# Mutating a nanobody against a DUF7662 domain

The nanobody covered two helices of its target, a DUF7662 domain-containing protein from Eubacteriales, along with the adjoining loops and a strand. This surface combined hydrophobic side chains, positive charges and accessible backbone.

Target sequence: MGMPKGDKYIGLTRFLEKSNEDKLTLSFAQIESLIGDSLPLSAKVHRAFWSNTKTHSVAYGWMNANYRTIDVDLGNELITFKKS

Starting nanobody: QVKLEESGGGSVQAGGSLRLSCAASGHISSVALMGWFRQVPGKEREGVARIILGDDYIWYADSVRDRFTISQDNAKNTVYLQMNSLKLEDTAIYYCTLVQLGGPGAVLGSQVWGQGTQVTVSS

Co-folded model of the target and the binder:
Amino acid sequence: MGMPKGDKYIGLTRFLEKSNEDKLTLSFAQIESLIGDSLPLSAKVHRAFWSNTKTHSVAYGWMNANYRTIDVDLGNELITFKKS
Amino acid sequence: QVKLEESGGGSVQAGGSLRLSCAASGHISSVALMGWFRQVPGKEREGVARIILGDDYIWYADSVRDRFTISQDNAKNTVYLQMNSLKLEDTAIYYCTLVQLGGPGAVLGSQVWGQGTQVTVSS
Repeated sequence: MGMPKGDKYIGLTRFLEKSNEDKLTLSFAQIESLIGDSLPLSAKVHRAFWSNTKTHSVAYGWMNANYRTIDVDLGNELITFKKS
Repeated sequence: QVKLEESGGGSVQAGGSLRLSCAASGHISSVALMGWFRQVPGKEREGVARIILGDDYIWYADSVRDRFTISQDNAKNTVYLQMNSLKLEDTAIYYCTLVQLGGPGAVLGSQVWGQGTQVTVSS
């Protein structure tokens, strides 16, 4: 039925884990491609969607890779991640 | 600078098979994901299958999980999508994409798409 929590987002997790960068920036479209699905409207209009809590399942993607969001640019549709 | 060359699309009767190829040329970083998305006109593009190059991560959409197989030829930076037991609802334009970091020391992700290949399944 549904996937285990965070399983859908493993592509984002693995991509970040293999990164050699302390910080990196991905667009919404790139994140959608890594997760294989559209981001919900709330991701595109609310900064809180990108908070470093697991209130939204996509957060498992970056937090399980030991990254956190440090910049949310809704206007340019960019998220900057920093290694924890 | 990275280009994707797709091939293998076409028309097939329901129950048939097709194999799609996507070859990446240019600089491919050590961190790269390649995958297939599909789009029916008037609908959003949806993920079909994806793989991280040189890694054991593979993901499939539930609608294709037991019918499609993604694989890679790591030496050629090429991914394949074997599509078996095709159904009418698999009719779509299939797009290959590559997501990577922009090279050594780059902090910005990059993404390219293929031009798409039509898959048409008829009864």

Numbering is sequential along each chain rather than following an antibody scheme. All structures were predicted, and each effect reported here was computed from the modelled interface, not measured. Every step mutated the parent, the best nanobody so far, which stayed in place unless a replacement is stated.

## D55T and G109L

Binder Asp55 (CDR2) formed salt bridges with target Arg14 and Lys18, while the backbone of Gly109 (CDR3) hydrogen-bonded to target Thr25 and Gln30. According to the prediction, the double variant bound worse than the parent. Leu109 reached target Phe15 and Leu26, but the Thr25 bond and both salt bridges disappeared, plausibly outweighing the added packing.

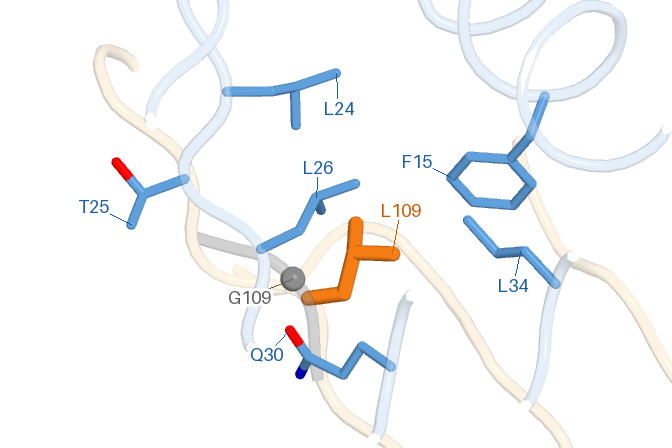
G109L near target Phe15, Thr25 and Gln30, with the old side chain gray, the new one orange and target residues blue. Only one of the repeated predictions is pictured each time, with dashes for its possible hydrogen bonds; the discussion ignores those that don't recur across predictions.

## L33R and G105L

Binder Leu33 (CDR1) rested on target Leu34, and Gly105 (CDR3) grazed target Glu21. With both mutations, binding would probably be severely compromised. No reliable pose emerged. A charge beside Leu34 may have been costly, although either mutation could have been responsible.

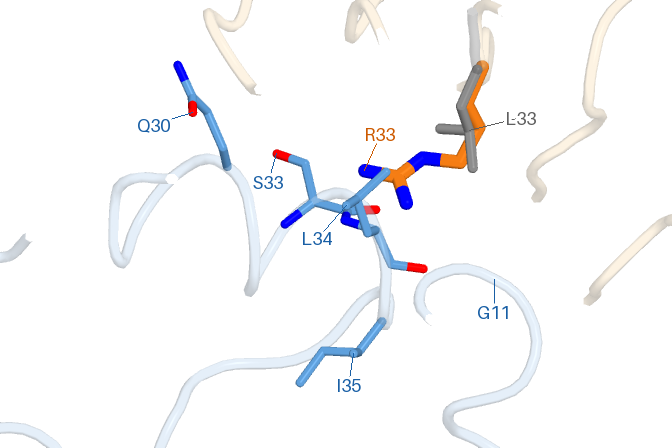
L33R near target Ser33, Leu34 and Ile35, with the variant superimposed on the parent's pose.

## V107I

Binder Val107 (CDR3) lay against target Leu24 and shared a backbone hydrogen bond with target Thr25. With isoleucine, engagement was expected to be roughly preserved. The bond survived without the Leu24 contact, suggesting that this packing mattered little.

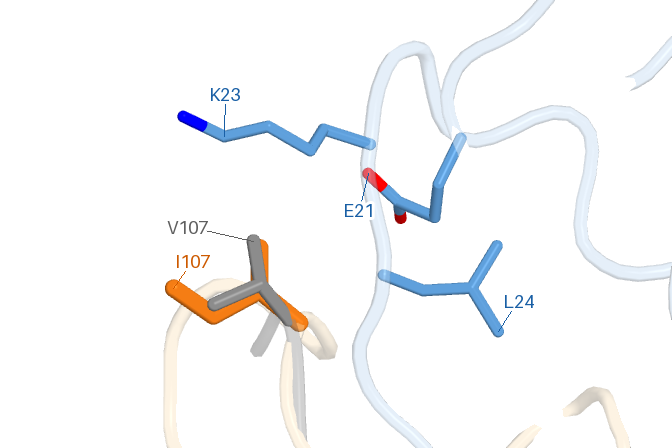
V107I beside target Glu21, Lys23 and Leu24.

## L33T

This step changed only binder Leu33, the partner of target Leu34. On this prediction, threonine would make binding weaker. Thr33 still touched Leu34, but a shorter, more polar side chain probably covered it less effectively.

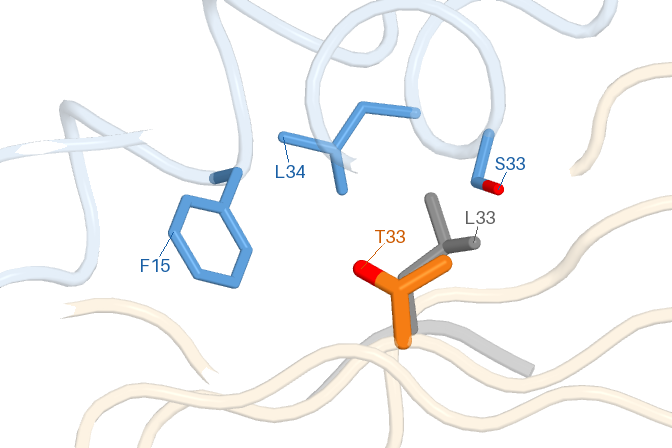
L33T near target Phe15, Ser33 and Leu34.

## V107G

Glycine replaced binder Val107, removing the side chain that met target Leu24. The predicted consequence was a gain in binding, and the variant became the parent. The backbone bond to target Thr25 remained. No new contact explained the gain, though glycine may have let the loop settle with less strain.

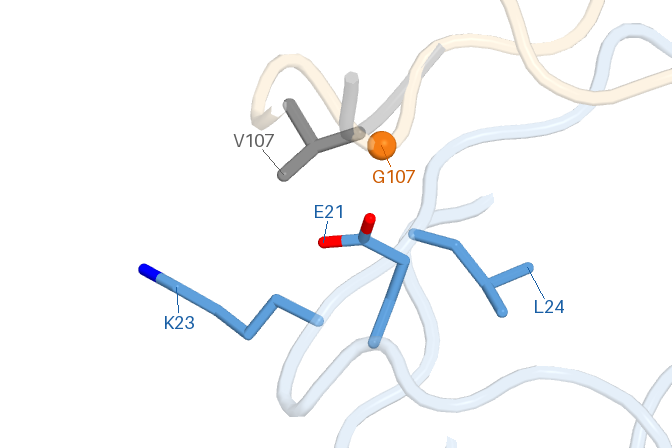
V107G beside target Glu21, Lys23 and Leu24.

## T97R

Binder Thr97, at the base of CDR3, had no persistent target contact. In the model, arginine seemed highly unfavorable to binding. The complex could not be placed with confidence, perhaps because the long, charged side chain disturbed the loop's footing.

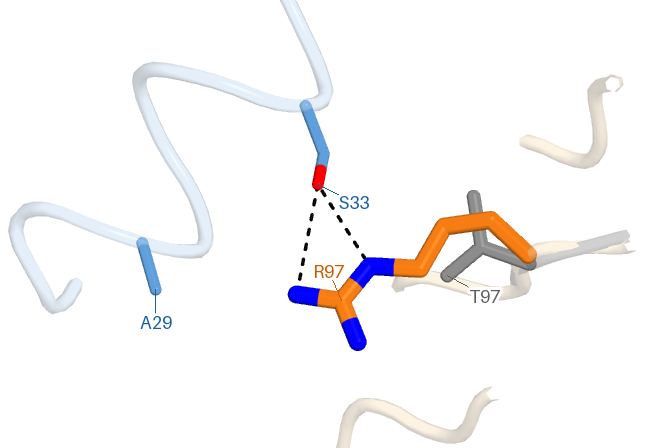
T97R with target Ala29 and Ser33.

## D55Q

Binder Asp55, paired with target Arg14 and Lys18, became neutral glutamine. According to the prediction, this variant bound far worse. Gln55 still lay against Lys18, but both salt bridges vanished, as did the one from binder Asp56 to Arg14. As with threonine earlier, losing the negative charge was the likely cost.

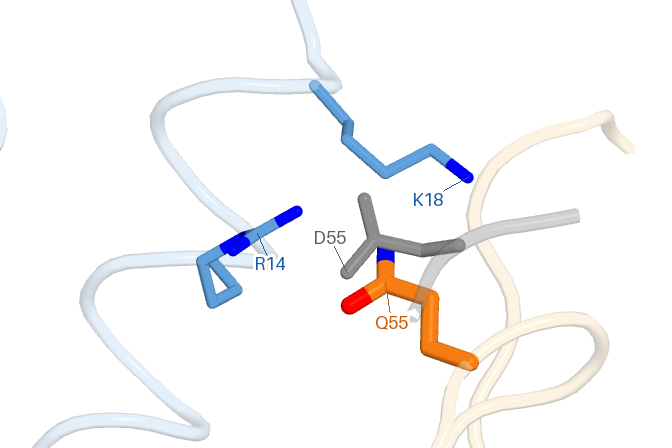
D55Q beside target Arg14 and Lys18.

## V31I and I52W

Binder Val31 (CDR1) contacted target Phe15 and Lys18, and Ile52 (CDR2) touched both as well as Arg14. If both were enlarged, binding would probably suffer greatly. The new residues kept those partners and Ile31 added target Ser19, but binder Arg50 and Asp55 lost contacts, suggesting crowding.

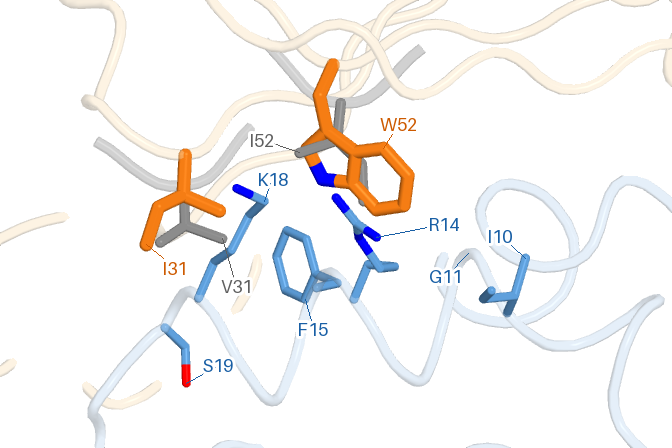
V31I and I52W near target Arg14, Phe15, Lys18 and Ser19.

## S30R and L108P

Binder Ser30 (CDR1) had no lasting partner, whereas Leu108 (CDR3) leaned on target Thr25. With this pair, engagement was expected to be badly impaired. Arg30 gained a salt bridge to target Glu21 and bonds to the backbone of Lys18 and Ser19. However, Pro108 met target Leu78 instead of Thr25, and binder Gly107 lost its Thr25 bond. Proline may have distorted the backbone pairing.

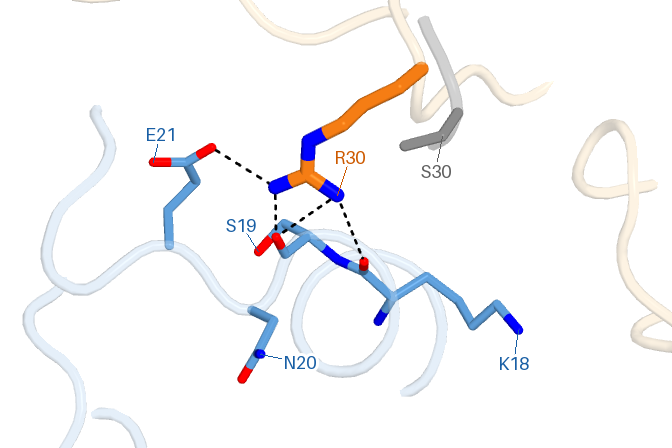
S30R near target Lys18, Ser19 and Glu21.

## Y57S and L108V

Binder Tyr57 (CDR2) covered target Ile10, Gly11 and Arg14, and Leu108 touched target Thr25. On this prediction, shortening both would make little difference to binding. Ser57 and Val108 only brushed the target, and binder Arg50 also lost contacts. Either this packing was dispensable or opposing effects cancelled.

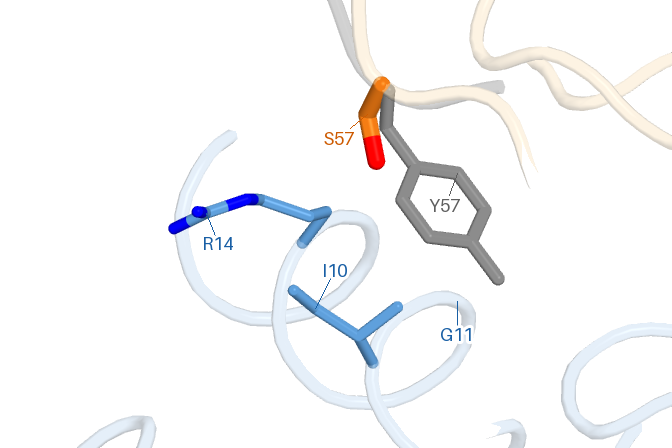
Y57S near target Ile10, Gly11 and Arg14.

## Y57P and L101T

Binder Tyr57, on the target's first helix, was changed together with Leu101 (CDR3), which contacted target Phe15 and Leu24. The computed consequence was a loss of binding strength. Pro57 made no stable contact, Thr101 kept only Phe15, and binder Asp56 lost its bridge to target Arg14. Since serine had been tolerated at 57, proline's rigidity or the reduced packing at 101 seemed likelier causes than the missing ring.

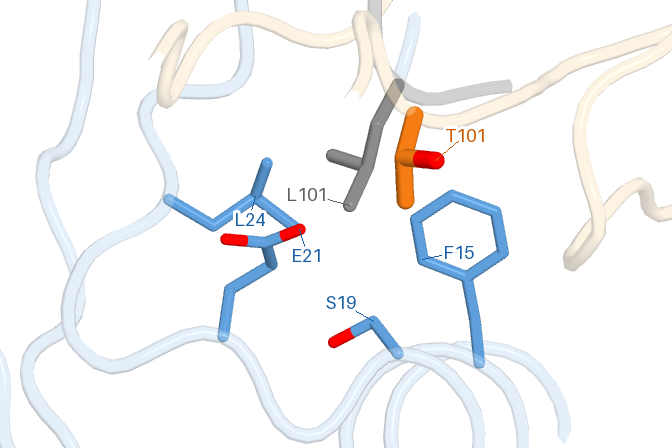
L101T among target Phe15, Ser19, Glu21 and Leu24.

## L108V and G109A

Binder Leu108 rested on target Thr25, and Gly109 bonded to target Thr25 and Gln30. Together, the mutations appeared favorable to predicted binding, and the variant became the parent. Val108 made only glancing contact. Ala109 gave up the Thr25 bond, kept the Gln30 bond and reached target Phe15, while binder Leu101 exchanged Phe15 for Ser19 and Glu21. A methyl group may have fitted where leucine was too large, although its contribution was not isolated.

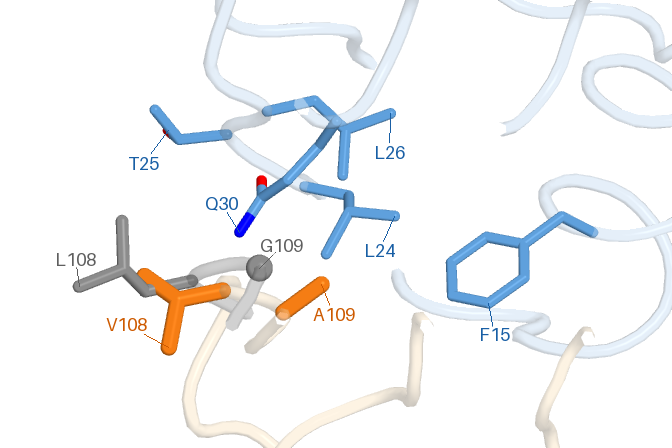
L108V and G109A near target Phe15, Leu24, Thr25 and Gln30.

## G107V and V108L

Binder Gly107 bonded to the backbone of target Thr25, which Val108 scarcely touched. According to the prediction, restoring both original residues gave worse binding than the parent. Leu108 again packed against Thr25, and binder Ala109 gained a backbone bond to it. These contacts did not explain the decline, which was nevertheless consistent with the earlier preference for glycine at 107.

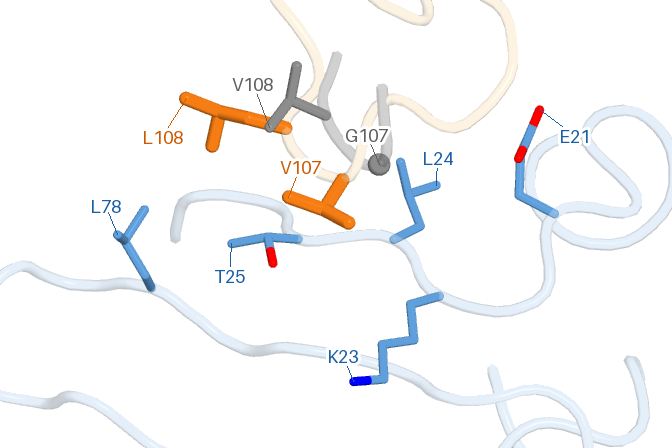
G107V and V108L near target Lys23, Leu24, Thr25 and Leu78.

## I52R and L101S

Binder Ile52 lay against target Arg14 and Lys18, and Leu101 against target Ser19, Glu21 and Leu24. With both replaced, binding would probably be heavily compromised. Arg52 formed a salt bridge with target Glu17, and Ser101 touched target Phe15 and Leu24, but binder Asp55 lost its Arg14 bridge and Val31 its hold on Phe15 and Ser19. Adding a positive charge beside two others may have unsettled the site, as may shrinking residue 101.

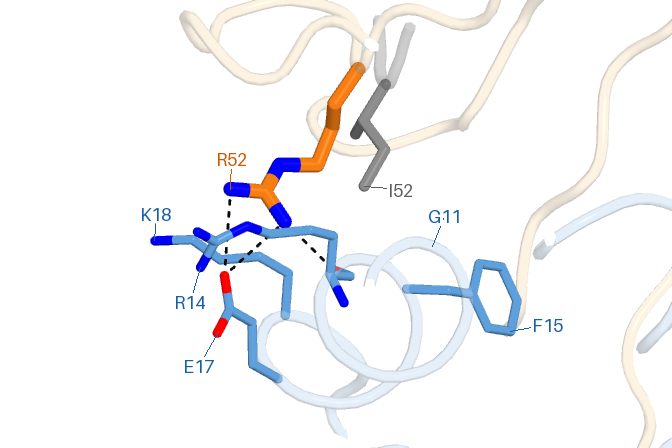
I52R near target Arg14, Glu17 and Lys18.

## V31T and A32P

Binder Val31 contacted target Phe15, Lys18 and Ser19, while neighboring Ala32 skimmed Phe15. With these mutations, engagement was expected to be sharply impaired. Thr31 retained only Lys18, and Pro32 had no consistent partner. Added polarity, a constrained backbone or both probably drew CDR1 off Phe15.

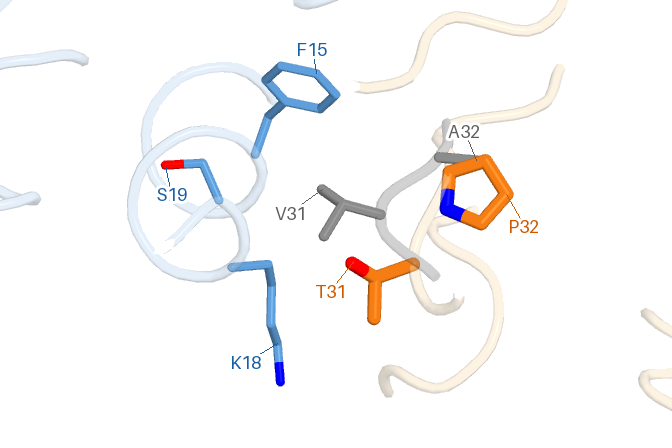
V31T and A32P near target Phe15, Lys18 and Ser19.

## R50G and I52L

Binder Arg50 (CDR2) hydrogen-bonded to the backbone of target Lys8, Leu34 and Ile35 and packed along Leu34 to Gly36, while Ile52 met target Arg14 and Lys18. On this prediction, the pair would make binding stronger, and the variant became the parent. Leu52 kept both partners. Gly50 made no lasting contact, but binder Trp59 now bonded to the backbone of target Ser33 and Leu34 and packed against Ile35. Removing arginine may have made room for tryptophan, though neither mutation was tested alone.

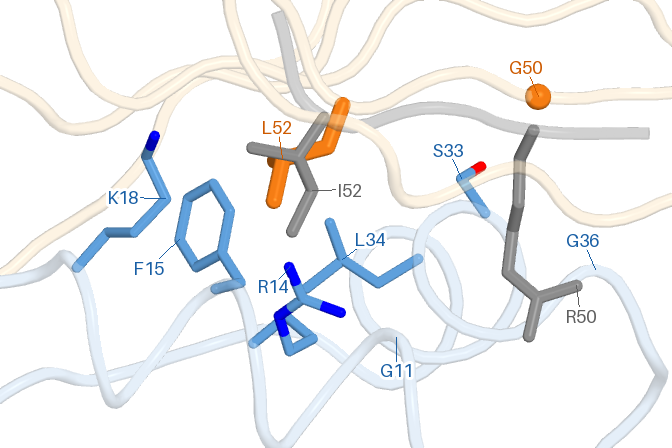
R50G and I52L near target Arg14, Lys18, Ser33 and Leu34.

## S30L

Binder Ser30 only grazed target Lys18. The predicted consequence of leucine was essentially no difference in binding. Leu30 made equally little contact, suggesting that the position lay at the rim of the interface.

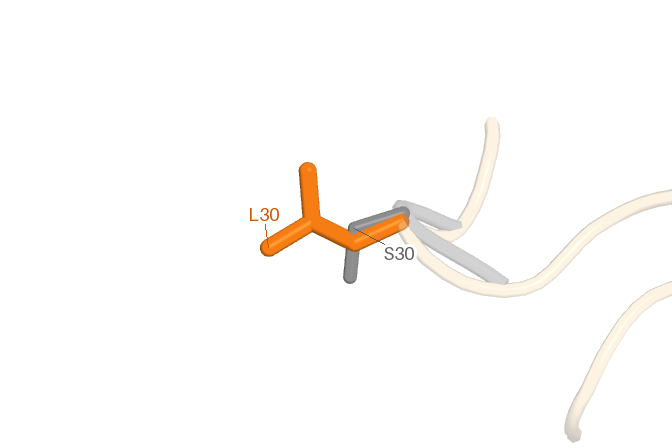
S30L, with no target residue close enough to be drawn.

## The resulting design and the target's preferences

The best design carried R50G, I52L, V107G, L108V and G109A. It had a confidently modelled interface and was predicted to bind far better than the starting nanobody.

Final nanobody: QVKLEESGGGSVQAGGSLRLSCAASGHISSVALMGWFRQVPGKEREGVAGILLGDDYIWYADSVRDRFTISQDNAKNTVYLQMNSLKLEDTAIYYCTLVQLGGPGAGVASQVWGQGTQVTVSS

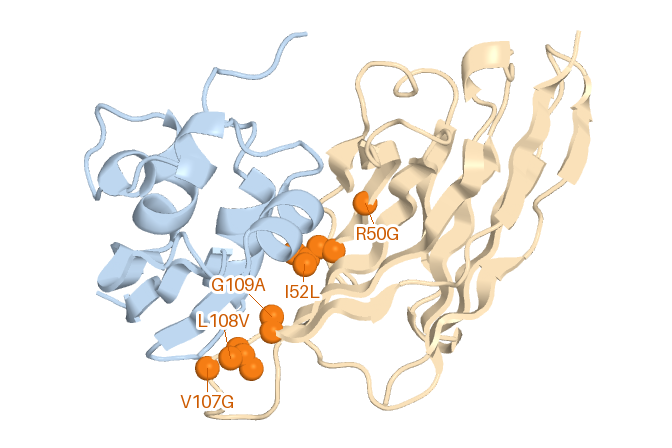
The whole final complex, with the target pale blue, the binder pale orange and side chains that differ from the start as orange spheres.

The predictions favored negative charge opposite target Arg14 and Lys18, supplied by binder Asp55 and Asp56, with a moderately sized aliphatic residue at 52. They also favored hydrophobic side chains at binder positions 31, 33, 99 and 101, covering the region around target Phe15, Leu24 and Leu34. Small residues suited binder positions 107 and 109, whose backbones bonded to target Thr25 and Gln30. Glycine at 50, paired with Leu52, accompanied closer engagement of binder Trp59 with the end of the second helix.

The predictions argued most directly against neutralizing binder Asp55, replacing Leu33 with threonine or placing arginine at 97. With less certainty, because the mutations came in pairs, they disfavored tryptophan or arginine at 52, polar residues at 31 and 101, and proline in the contacting loops. Extra contacts brought no predicted benefit when established salt bridges or backbone bonds were lost in several of these variants.